Changing a minibinder against a SnoaL-like domain

The target is a SnoaL-like domain-containing protein from Cytophagales.

Target sequence: MDSYQAKKLVTDYIEAYNRFDVAGMMAPLHDEVTFRNVAGGEVSLTTHGKAEFQAQAEQAKQYFSQREQRVTDWQIADNRVEVLIDYSAVAAMDFPNGLKTGDTLQLQGKSVFQFADGKIIAIDDIS

Starting binder: MREEIIKEILEIISQFQNLRGERREKIEKLLNKLSYEQLEKVMEDVQILPALAFDGFGEVAKETAKEILKDIKANN

This is the structural model for those sequences.
Amino acid sequence: MDSYQAKKLVTDYIEAYNRFDVAGMMAPLHDEVTFRNVAGGEVSLTTHGKAEFQAQAEQAKQYFSQREQRVTDWQIADNRVEVLIDYSAVAAMDFPNGLKTGDTLQLQGKSVFQFADGKIIAIDDIS
Amino acid sequence: MREEIIKEILEIISQFQNLRGERREKIEKLLNKLSYEQLEKVMEDVQILPALAFDGFGEVAKETAKEILKDIKANN
């Protein structure tokens, strides 16, 4: 897969995420896609396949009124795209950690995308 | 039914906190002392954890799980 095609898939995914568009997030995904969140060197969430991804993506929408992944750097290699991301979100409810409706979360992280059959087959969100 | 709710609470928290051996058994015993209404509240709270992680806030999910465990202990 050439770098233009890889970058387009990742861009489509991130723009859909920023719009709360789960169908748009799924469009560039392989049927066998895996998603992982890695926090402090430990995997905290894993999904296998589109059905599990969709369920988590739909559930996650309710907790934030605004969310954004802003890409600050691209590293594109053969069958692999790494992006540095500024994450921000606004809480839509009070959280059990003391965060209140309207409070902002911000962090920086990295996402690693891998590809098969012209689609995104692995997403690792690392922070 | 009650057993299933407690099992699910423990499974979700264990993704975000080291909940093994005696620590897991202690939390399970505390959950068994809660009313059904209290267990439903804990379940609602723990459901936020995978959502936080999906949106890239896995470190926040780990800290939130710690606060939930603290609250479980405080209700006993």
């Amino acid at each position: 897969m050439d770098s233009y095609q890889a970058k387009k898939l990742v861009t489509d995914y991130i723009e859909a995420y920023n719009r709360f568009d789960v169908a748009g997030m799924m469009a560039p995904l392989h049927d066998e896609v895996t998603f992982r969140n890695v926090a402090g060197g430990e995997v905290s969430l894993t999904t296998h396949g589109k059905a599990e991804f969709q369920a988590q993506a739909e559930q996650a929408k309710q907790y934030f009124s605004q969310r954004e992944q802003r890409v600050t750097d691209w590293q594109i290699a053969d069958n692999r795209v790494e992006v540095l991301i500024d994450y921000s979100a606004v809480a839509a409810m009070d959280f059990p950690n003391g965060l209140k409706t309207g409070d902002t979360l911000q962090l920086q992280g990295k996402s690693v995308f891998q590809f098969a059959d012209g689609k995104i087959i692995a997403i690792d969100d690392i922070s | 039914m009650r057993e299933e709710i407690i099992k699910e609470i423990l499974e979700i928290i264990s993704q975000f906190q080291n909940l093994r051996g005696e620590r897991r058994e202690k939390i399970e015993k505390l959950l068994n002392k809660l009313s059904y209404e209290q267990l439903e509240k804990v379940m609602e709270d723990v459901q936020i954890l995978p959502a936080l992680a999906f949106d890239g806030f896995g470190e926040v999910a780990k800290e939130t799980a710690k606060e939930i465990l603290k609250d479980i202990k405080a209700n006993n």

All structures here are computed, and each verdict on binding comes from a prediction of interface quality rather than from an experiment.

1. Q: The starting binder is the first reference. Its Asp55 lies against target Tyr17 and Phe64, hydrogen-bonding to Tyr17 and forming a salt bridge with target Arg67, while its Asp71 has no steady contact. What do Asp55Asn and Asp71Asn do? A: Predicted binding is improved, and this variant becomes the reference. Asn55 hydrogen-bonds to target Tyr17, Arg67 and the Ala60 backbone, and Asn71 grazes target Pro96. An amide both donates and accepts hydrogen bonds, which may suit this partly aromatic site, though either change could be responsible.

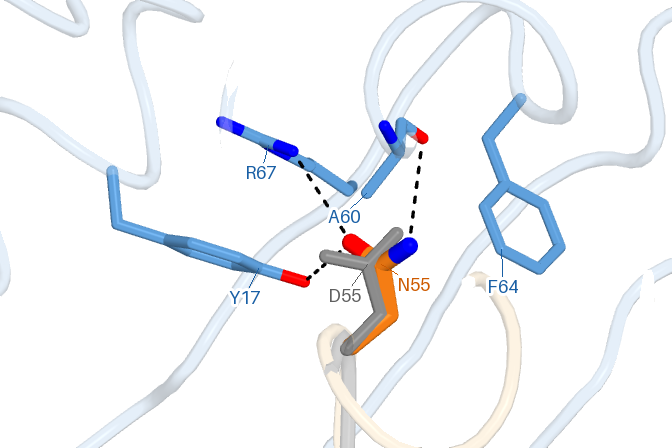
Asp55Asn, with the old side chain in gray, the new one in orange, and target Tyr17, Ala60, Phe64 and Arg67 in blue. Dashes in these pictures mark polar contacts in a single prediction; only those that persist from model to model count as bonds in the text.

2. Q: Binder Phe16 rests on target Ser44, Gln47 bonds through its backbone to target Gln59, Ala53 meets target Asn37 and Leu45, and Asn55 makes the bonds just described. How do Phe16Tyr, Gln47Arg, Ala53Leu and Asn55Phe fare? A: The modelled interaction gets much weaker, so the reference stays. Tyr16 loses contact, Arg47 only brushes the target, and Leu53 adds target Ser44. Phe55 shifts toward target Met25 and Phe53, giving up the bonds to Tyr17 and Arg67, a plausible part of the cost.

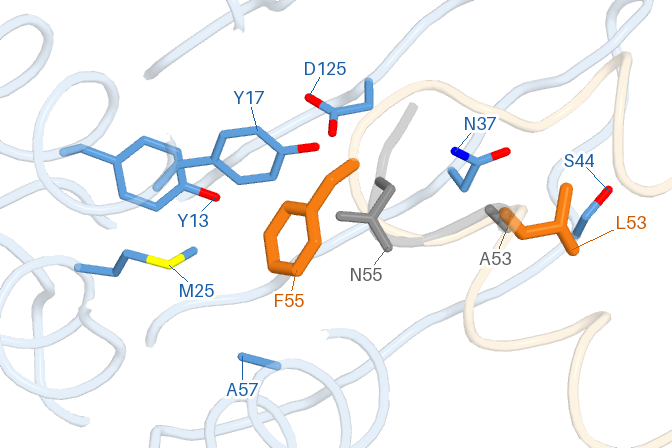
Asn55Phe and Ala53Leu with target Tyr17, Met25, Asn37, Ser44 and Asp125.

3. Q: Binder Gln15 skims target Val43 and Ser44, Gln47 bonds to target Gln59, Ala51 sits against target Ala60 and Tyr63, and Ala53 against target Asn37 and Leu45. What follows from Gln15Met, Gln47Ile, Ala51Glu and Ala53Leu? A: The set is predicted to be strongly deleterious and is dropped. No reliable bound arrangement emerges, so new contacts cannot be read. Larger side chains may not fit where the two alanines approach the target.

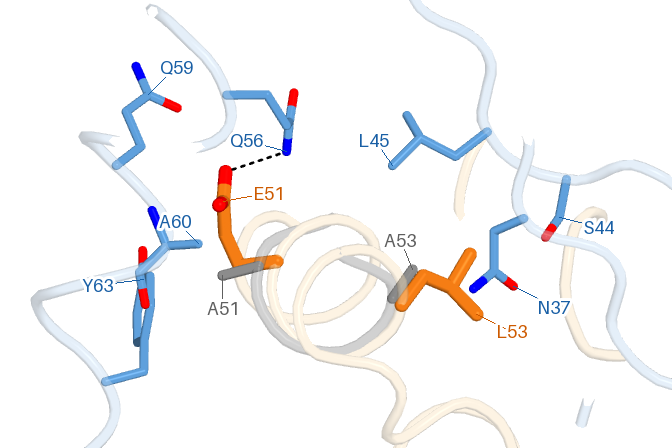
Ala53Leu and Ala51Glu with target Asn37, Leu45, Ala60 and Tyr63.

4. Q: Binder Phe16 touches target Ser44, and Phe54 fills a pocket of target Met25, Phe35, Leu45, Phe53, Gln56, Ala57 and Ala60. What is the effect of Phe16Asp with Phe54Ser? A: The pair is computed to be highly unfavorable and is not kept. Asp16 has no steady partner, and Ser54 reaches only target Gln56. Emptying a largely hydrophobic pocket is the likely main cost.

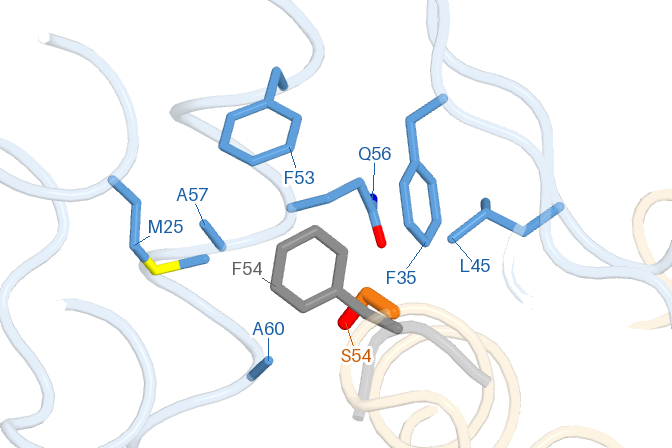
Phe54Ser with target Met25, Phe35, Leu45, Phe53 and Gln56.

5. Q: Binder Pro50 grazes target Leu45 and Gln56, Ala51 meets target Ala60 and Tyr63, Ala53 meets target Asn37 and Leu45, and Ile68 leans on target Pro96. What happens with Pro50Gln, Ala51Asn, Ala53Thr and Ile68Thr? A: Predicted binding is sharply reduced, and the reference stands. The model cannot place this variant with confidence. Both alanines again grow, so crowding is possible, as is a penalty for putting polar groups against nonpolar surfaces.

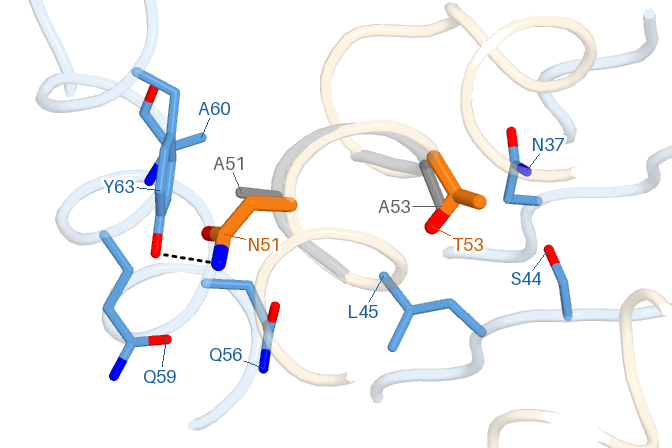
Ala53Thr and Ala51Asn with target Asn37, Leu45, Ala60 and Tyr63.

6. Q: Binder Pro50 lightly touches target Leu45 and Gln56, while Asn55 hydrogen-bonds to target Tyr17, Arg67 and Ala60. How does Pro50Ser with Asn55Phe compare? A: The modelled interaction gets far weaker, and both changes are discarded. Ser50 remains marginal. Phe55 lies against target Tyr17, Phe64 and Arg67 but bonds only through its backbone, and binder Phe54 loses target Met25 and Ala60. The ring probably sacrifices polar bonds and disturbs its neighbor.

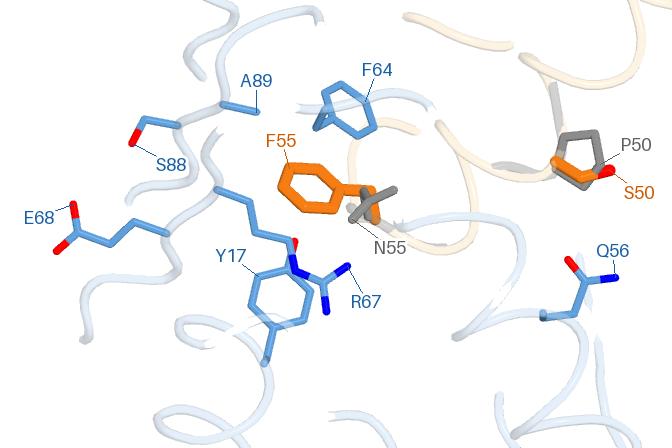
Asn55Phe and Pro50Ser with target Tyr17, Gln56, Phe64 and Arg67.

7. Q: Binder Asp45 touches target Pro96, Leu52 touches target Phe95, and loop residue Gly56 lies near target Asn37, Tyr87, Leu107 and Ser127. Binder Glu59 rests on target Ala39 and bonds to the target's Gly40 backbone. What do Asp45Asn, Leu52Val, Gly56Ile and Glu59Trp bring? A: They are computed to be very unfavorable and are set aside. No trustworthy complex is obtained. Glycine permits turns that branched isoleucine resists, so a distorted loop is one possible cause.

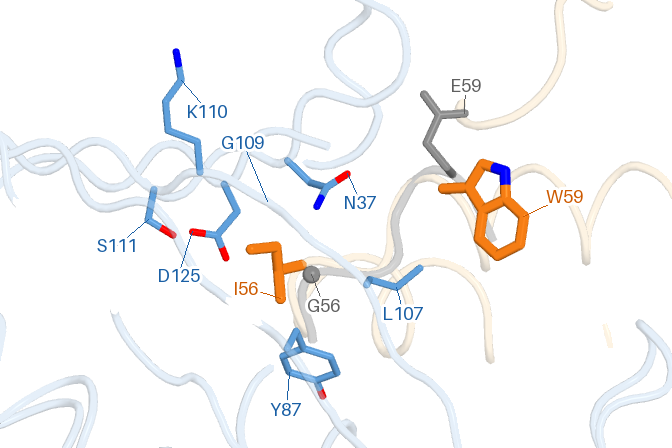
Gly56Ile and Glu59Trp with target Asn37, Tyr87, Leu107 and Asp125.

8. Q: Binder Ala53 touches target Leu45 and Asn37, bonding to the latter through its backbone. Binder Phe57 reaches from a loop to target Phe64, Tyr87, Ser88, Ala89, Leu105, Gln106 and Leu107. What comes of Ala53Gly with Phe57Leu? A: Predicted binding is reduced, so the reference holds. Gly53 loses the hydrogen bond and most of its contact, while Leu57 no longer reaches target Ser88, Ala89 or Gln106. Both smaller residues seem to leave space unfilled.

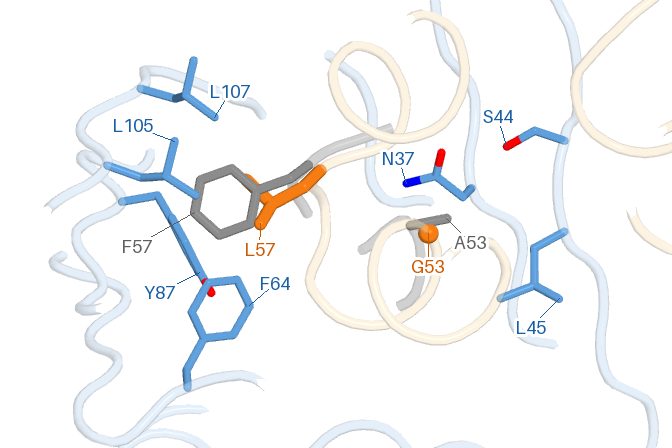
Phe57Leu and Ala53Gly with target Asn37, Leu45, Phe64, Tyr87 and Leu107.

9. Q: Binder Leu52 touches target Phe95, Phe54 and Phe57 occupy their pockets, and Glu67 skims target Pro96 and Asn97. What is the result of Leu52Lys, Phe54Met, Phe57Glu and Glu67Leu? A: This combination is predicted to be severely deleterious and goes no further. Its position on the target is uncertain. It removes both rings and brings charges to hydrophobic surfaces, where shedding water is likely to be costly.

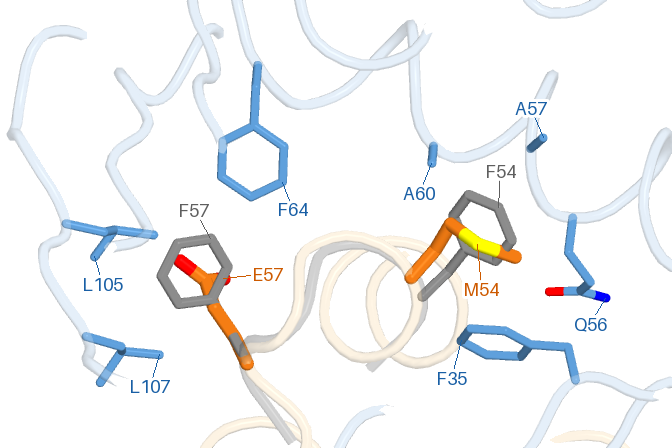
Phe54Met and Phe57Glu with target Phe35, Ala57, Phe64, Leu105 and Leu107.

10. Q: Binder Phe16 meets target Ser44, Leu52 meets target Phe95, Phe57 sits among target Phe64, Tyr87 and Leu107, and Glu59 contacts target Ala39 and Gly40. How do Phe16Arg, Leu52Ile, Phe57Tyr and Glu59Ser perform? A: Predicted binding is greatly reduced, and none is retained. Without a dependable model of the complex, contacts cannot explain the loss, even though the changes at 52 and 57 look conservative.

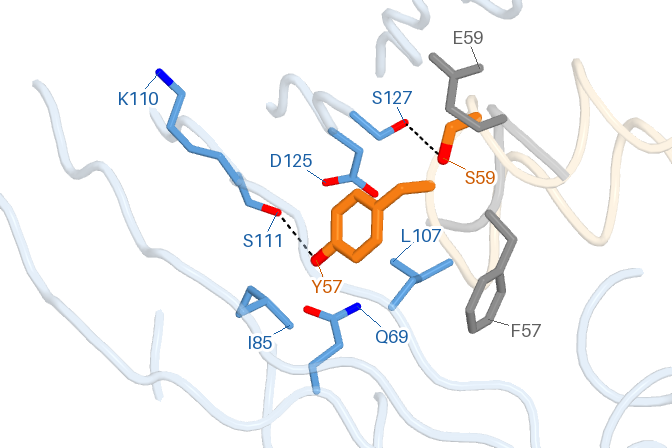
Phe57Tyr and Glu59Ser with target Gln69, Ile85, Leu107, Asp125 and Ser127.

11. Q: Binder Leu52 and Val60 lean on target Phe95 and Leu105 respectively, near the pocketed Phe54 and Phe57. What do Leu52Met, Phe54Tyr, Phe57Tyr and Val60Ile do? A: The modelled interaction gets much weaker, leaving the reference in place. Nearly all their contacts persist, and Tyr57 even bonds to the backbone of target Ser88 and Ala89, so contacts explain little. Burying hydroxyl groups in pockets suited to phenylalanine may carry a penalty.

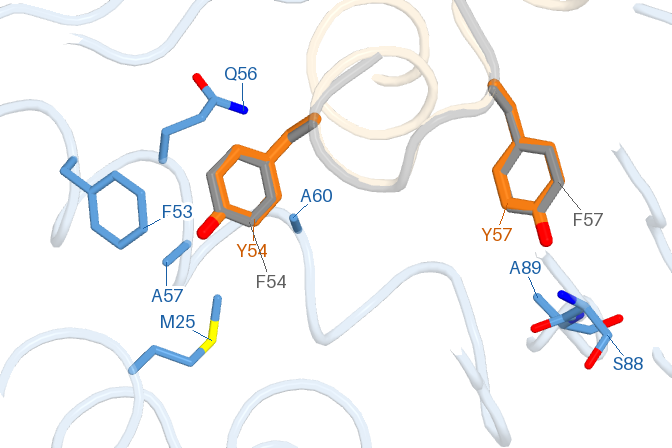
Phe54Tyr and Phe57Tyr with target Met25, Phe53, Ser88 and Ala89.

12. Q: Binder Ile48 touches target Tyr63 and Pro96, Phe54 fills its pocket, Thr64 rests on target Pro96 and bonds to target Asn97, and Asn71 grazes that proline. What follows from Ile48Phe, Phe54Leu, Thr64Ser and Asn71Tyr? A: The variant is computed to be strongly unfavorable and is dropped. Phe48 adds target Met93 and Phe95, but Leu54 falls short of target Met25 and Phe53, Ser64 loses the hydrogen bond, and Tyr71 has no steady contact. Extra contact at the rim apparently cannot offset these losses.

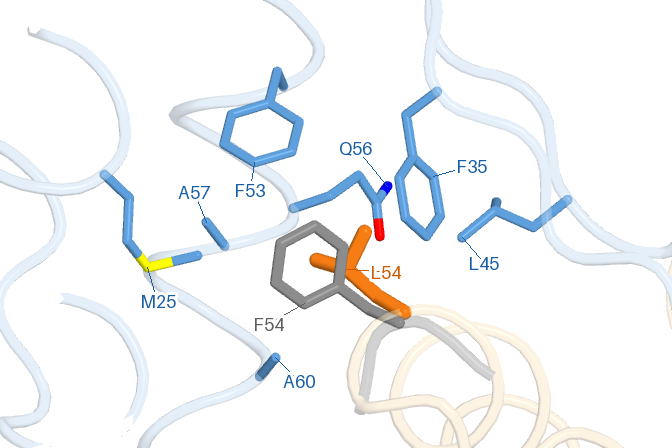
Phe54Leu with target Met25, Phe35, Leu45 and Phe53.

13. Q: Binder Leu52 touches target Phe95, and Glu59 contacts target Ala39 and the Gly40 backbone. What is the effect of Leu52Phe with Glu59Arg? A: The pair is predicted to be roughly neutral, and the reference is kept. Phe52 spreads across target Phe64, Phe95 and Leu105, while Arg59 switches to target Ser127 and bonds to its backbone. Both sites may be accommodating, or a gain at one may cancel a loss at the other.

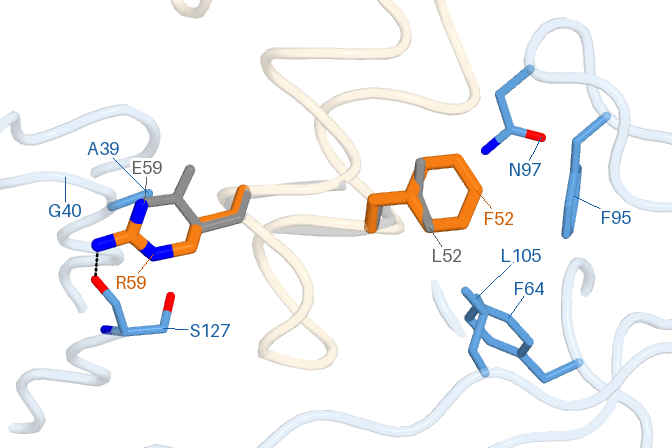
Leu52Phe and Glu59Arg with target Ala39, Phe64, Phe95, Leu105 and Ser127.

14. Q: Binder Phe54 reaches target Met25 and Phe53 in one pocket, and Phe57 meets target Phe64, Tyr87 and Leu107 in the other. How do Phe54Gln and Phe57Ala fare? A: Predicted binding is heavily reduced, so neither is adopted. Gln54 loses target Met25, Leu45 and Phe53, and Ala57 merely brushes target Leu105 and Leu107. With nothing else changed, this suggests that at least one ring is a key anchor.

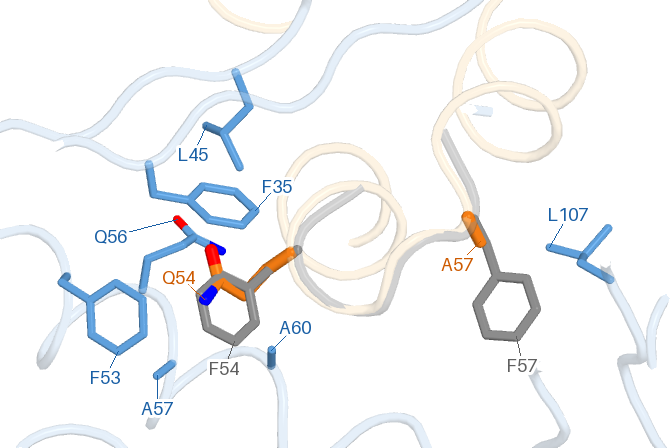
Phe54Gln and Phe57Ala with target Phe35, Leu45, Phe53 and Leu107.

15. Q: Binder Gln15 skims target Val43 and Ser44, Tyr36 has no steady contact, Pro50 grazes target Leu45 and Gln56, and Glu67 skims target Pro96 and Asn97. What happens with Gln15Met, Tyr36Asp, Pro50Leu and Glu67Gln? A: The modelled interaction gets stronger, and all four changes enter the new reference. Met15, Leu50 and Gln67 touch only lightly, Asp36 stays clear, and binder Glu59 gains target Ser127. These small shifts hardly explain the gain. Leucine may suit the binder's third helix better than proline, but that change is not isolated.

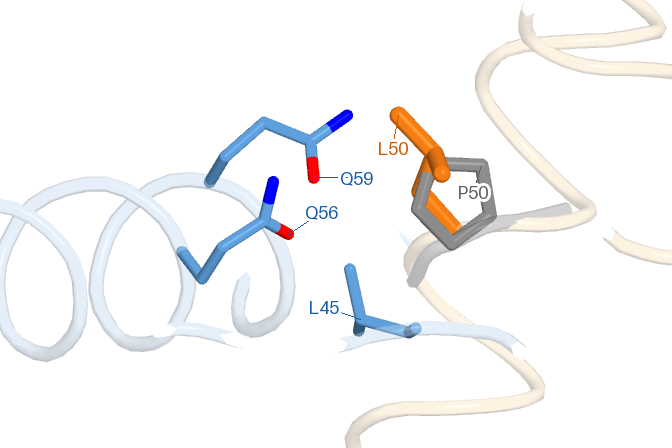
Pro50Leu with target Leu45, Gln56 and Gln59.

16. Q: Binder Phe54 fills its pocket, Asn55 bonds to target Tyr17 and Arg67, Gly58 lies near target Asn37, Ala39 and Ser127, and Lys62 bonds to the target's Ala39 backbone. What do Phe54Val, Asn55Lys, Gly58Ala and Lys62Arg bring? A: They are predicted to be highly deleterious and are discarded. The model finds no convincing placement. Valine probably underfills the pocket, and Lys55 could be repelled by target Arg67.

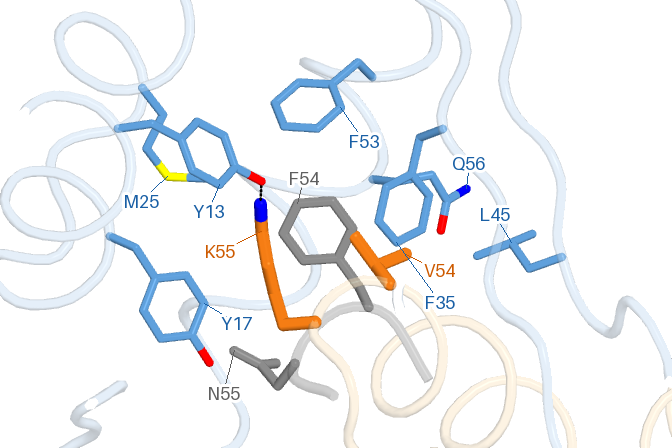
Asn55Lys and Phe54Val with target Tyr17, Met25, Phe35 and Phe53.

17. Q: Binder Ile13 and Leu49, in the first and third helices, make no steady contact with the target. What comes of Ile13Leu and Leu49Val? A: Predicted binding is essentially unchanged, and the reference stays. Neither new residue engages the target. Elsewhere, binder Gln47 gains a bond to target Gln59, while binder Phe57 and Glu59 lose target Phe64 and Ser127 respectively. Similar hydrophobic side chains seem acceptable at these positions.

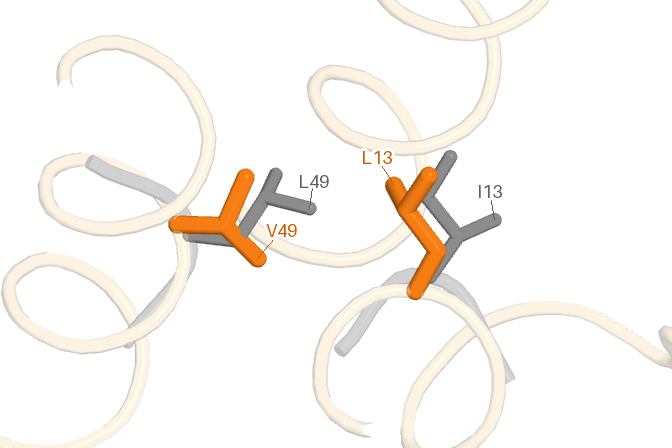
Ile13Leu and Leu49Val, with no target residue near enough to be drawn.

18. Q: Binder Lys7, in the first helix, and Asn18, in a loop, have no steady target partner. How does Lys7Gln with Asn18Gly compare? A: The modelled interaction stays about the same, and the changes are not carried forward. Both positions remain clear of the target, which probably explains why they matter so little.

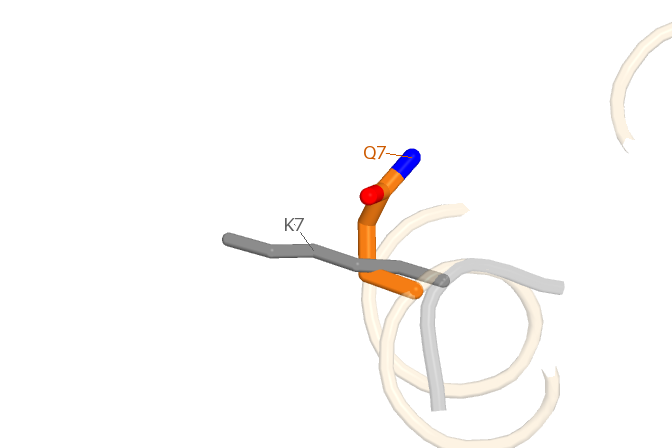
Lys7Gln, with no target residue close enough to show.

19. Q: Binder Gln47 brushes target Gln59 and Tyr63, Ile48 lies on target Tyr63, Phe95 and Pro96, Phe54 fills its pocket, and Lys62 bonds to target Ala39. What is the result of Gln47Asp, Ile48Leu, Phe54Asn and Lys62Asn? A: The set is computed to be very unfavorable and is not kept. Asp47 and Leu48 preserve the old contacts, but Asn54 touches only target Gln56, Asn62 loses the bond, and binder Ala53 loses its bond to target Asn37. The vacated pocket is again the likeliest cause.

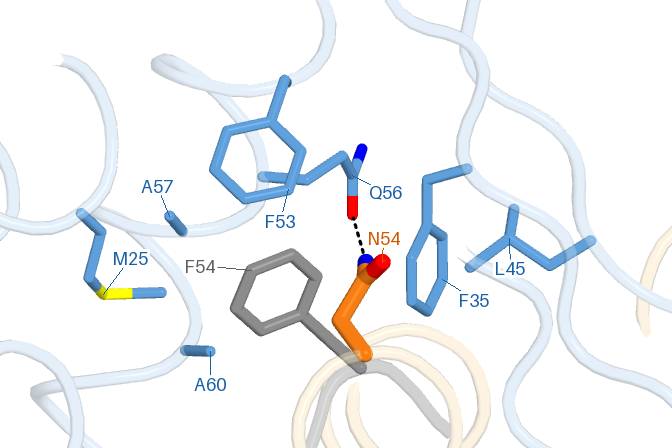
Phe54Asn with target Met25, Phe35, Leu45, Phe53 and Gln56.

The best design overall is variant 15, which carries Gln15Met, Tyr36Asp, Pro50Leu, Asp55Asn, Glu67Gln and Asp71Asn. Its interface is modelled with confidence, and its predicted binding is improved over the start.

Final binder: MREEIIKEILEIISMFQNLRGERREKIEKLLNKLSDEQLEKVMEDVQILLALAFNGFGEVAKETAKQILKNIKANN

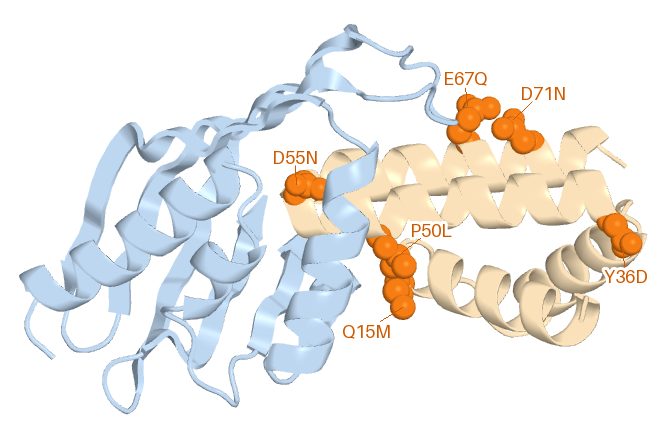
The final complex, with the target in pale blue, the binder in pale orange, and side chains that differ from the start as orange spheres.

For this target, the predictions favor two phenylalanine anchors: binder Phe54 in the pocket of target Met25, Phe35, Leu45 and Phe53, and binder Phe57 among target Phe64, Tyr87, Leu105 and Leu107. Every variant replacing either is computed to be unfavorable, even with leucine or tyrosine, although none makes that change alone. Between the anchors, position 55 appears to need a compact hydrogen-bonding side chain, such as asparagine, facing target Tyr17 and Arg67.

Around this core, the favored designs keep alanine at binder positions 51 and 53, glycine at 56 and 58, and hydrophobic residues at 48, 52, 60 and 68. They also retain the hydrogen bonds from binder Lys62 to target Ala39 and from binder Thr64 to target Asn97. The predictions argue against small or polar residues at the anchors, phenylalanine or lysine at 55, and added bulk at the close-fitting alanines. Positions with little or no target contact look like the safest places to seek further predicted gains.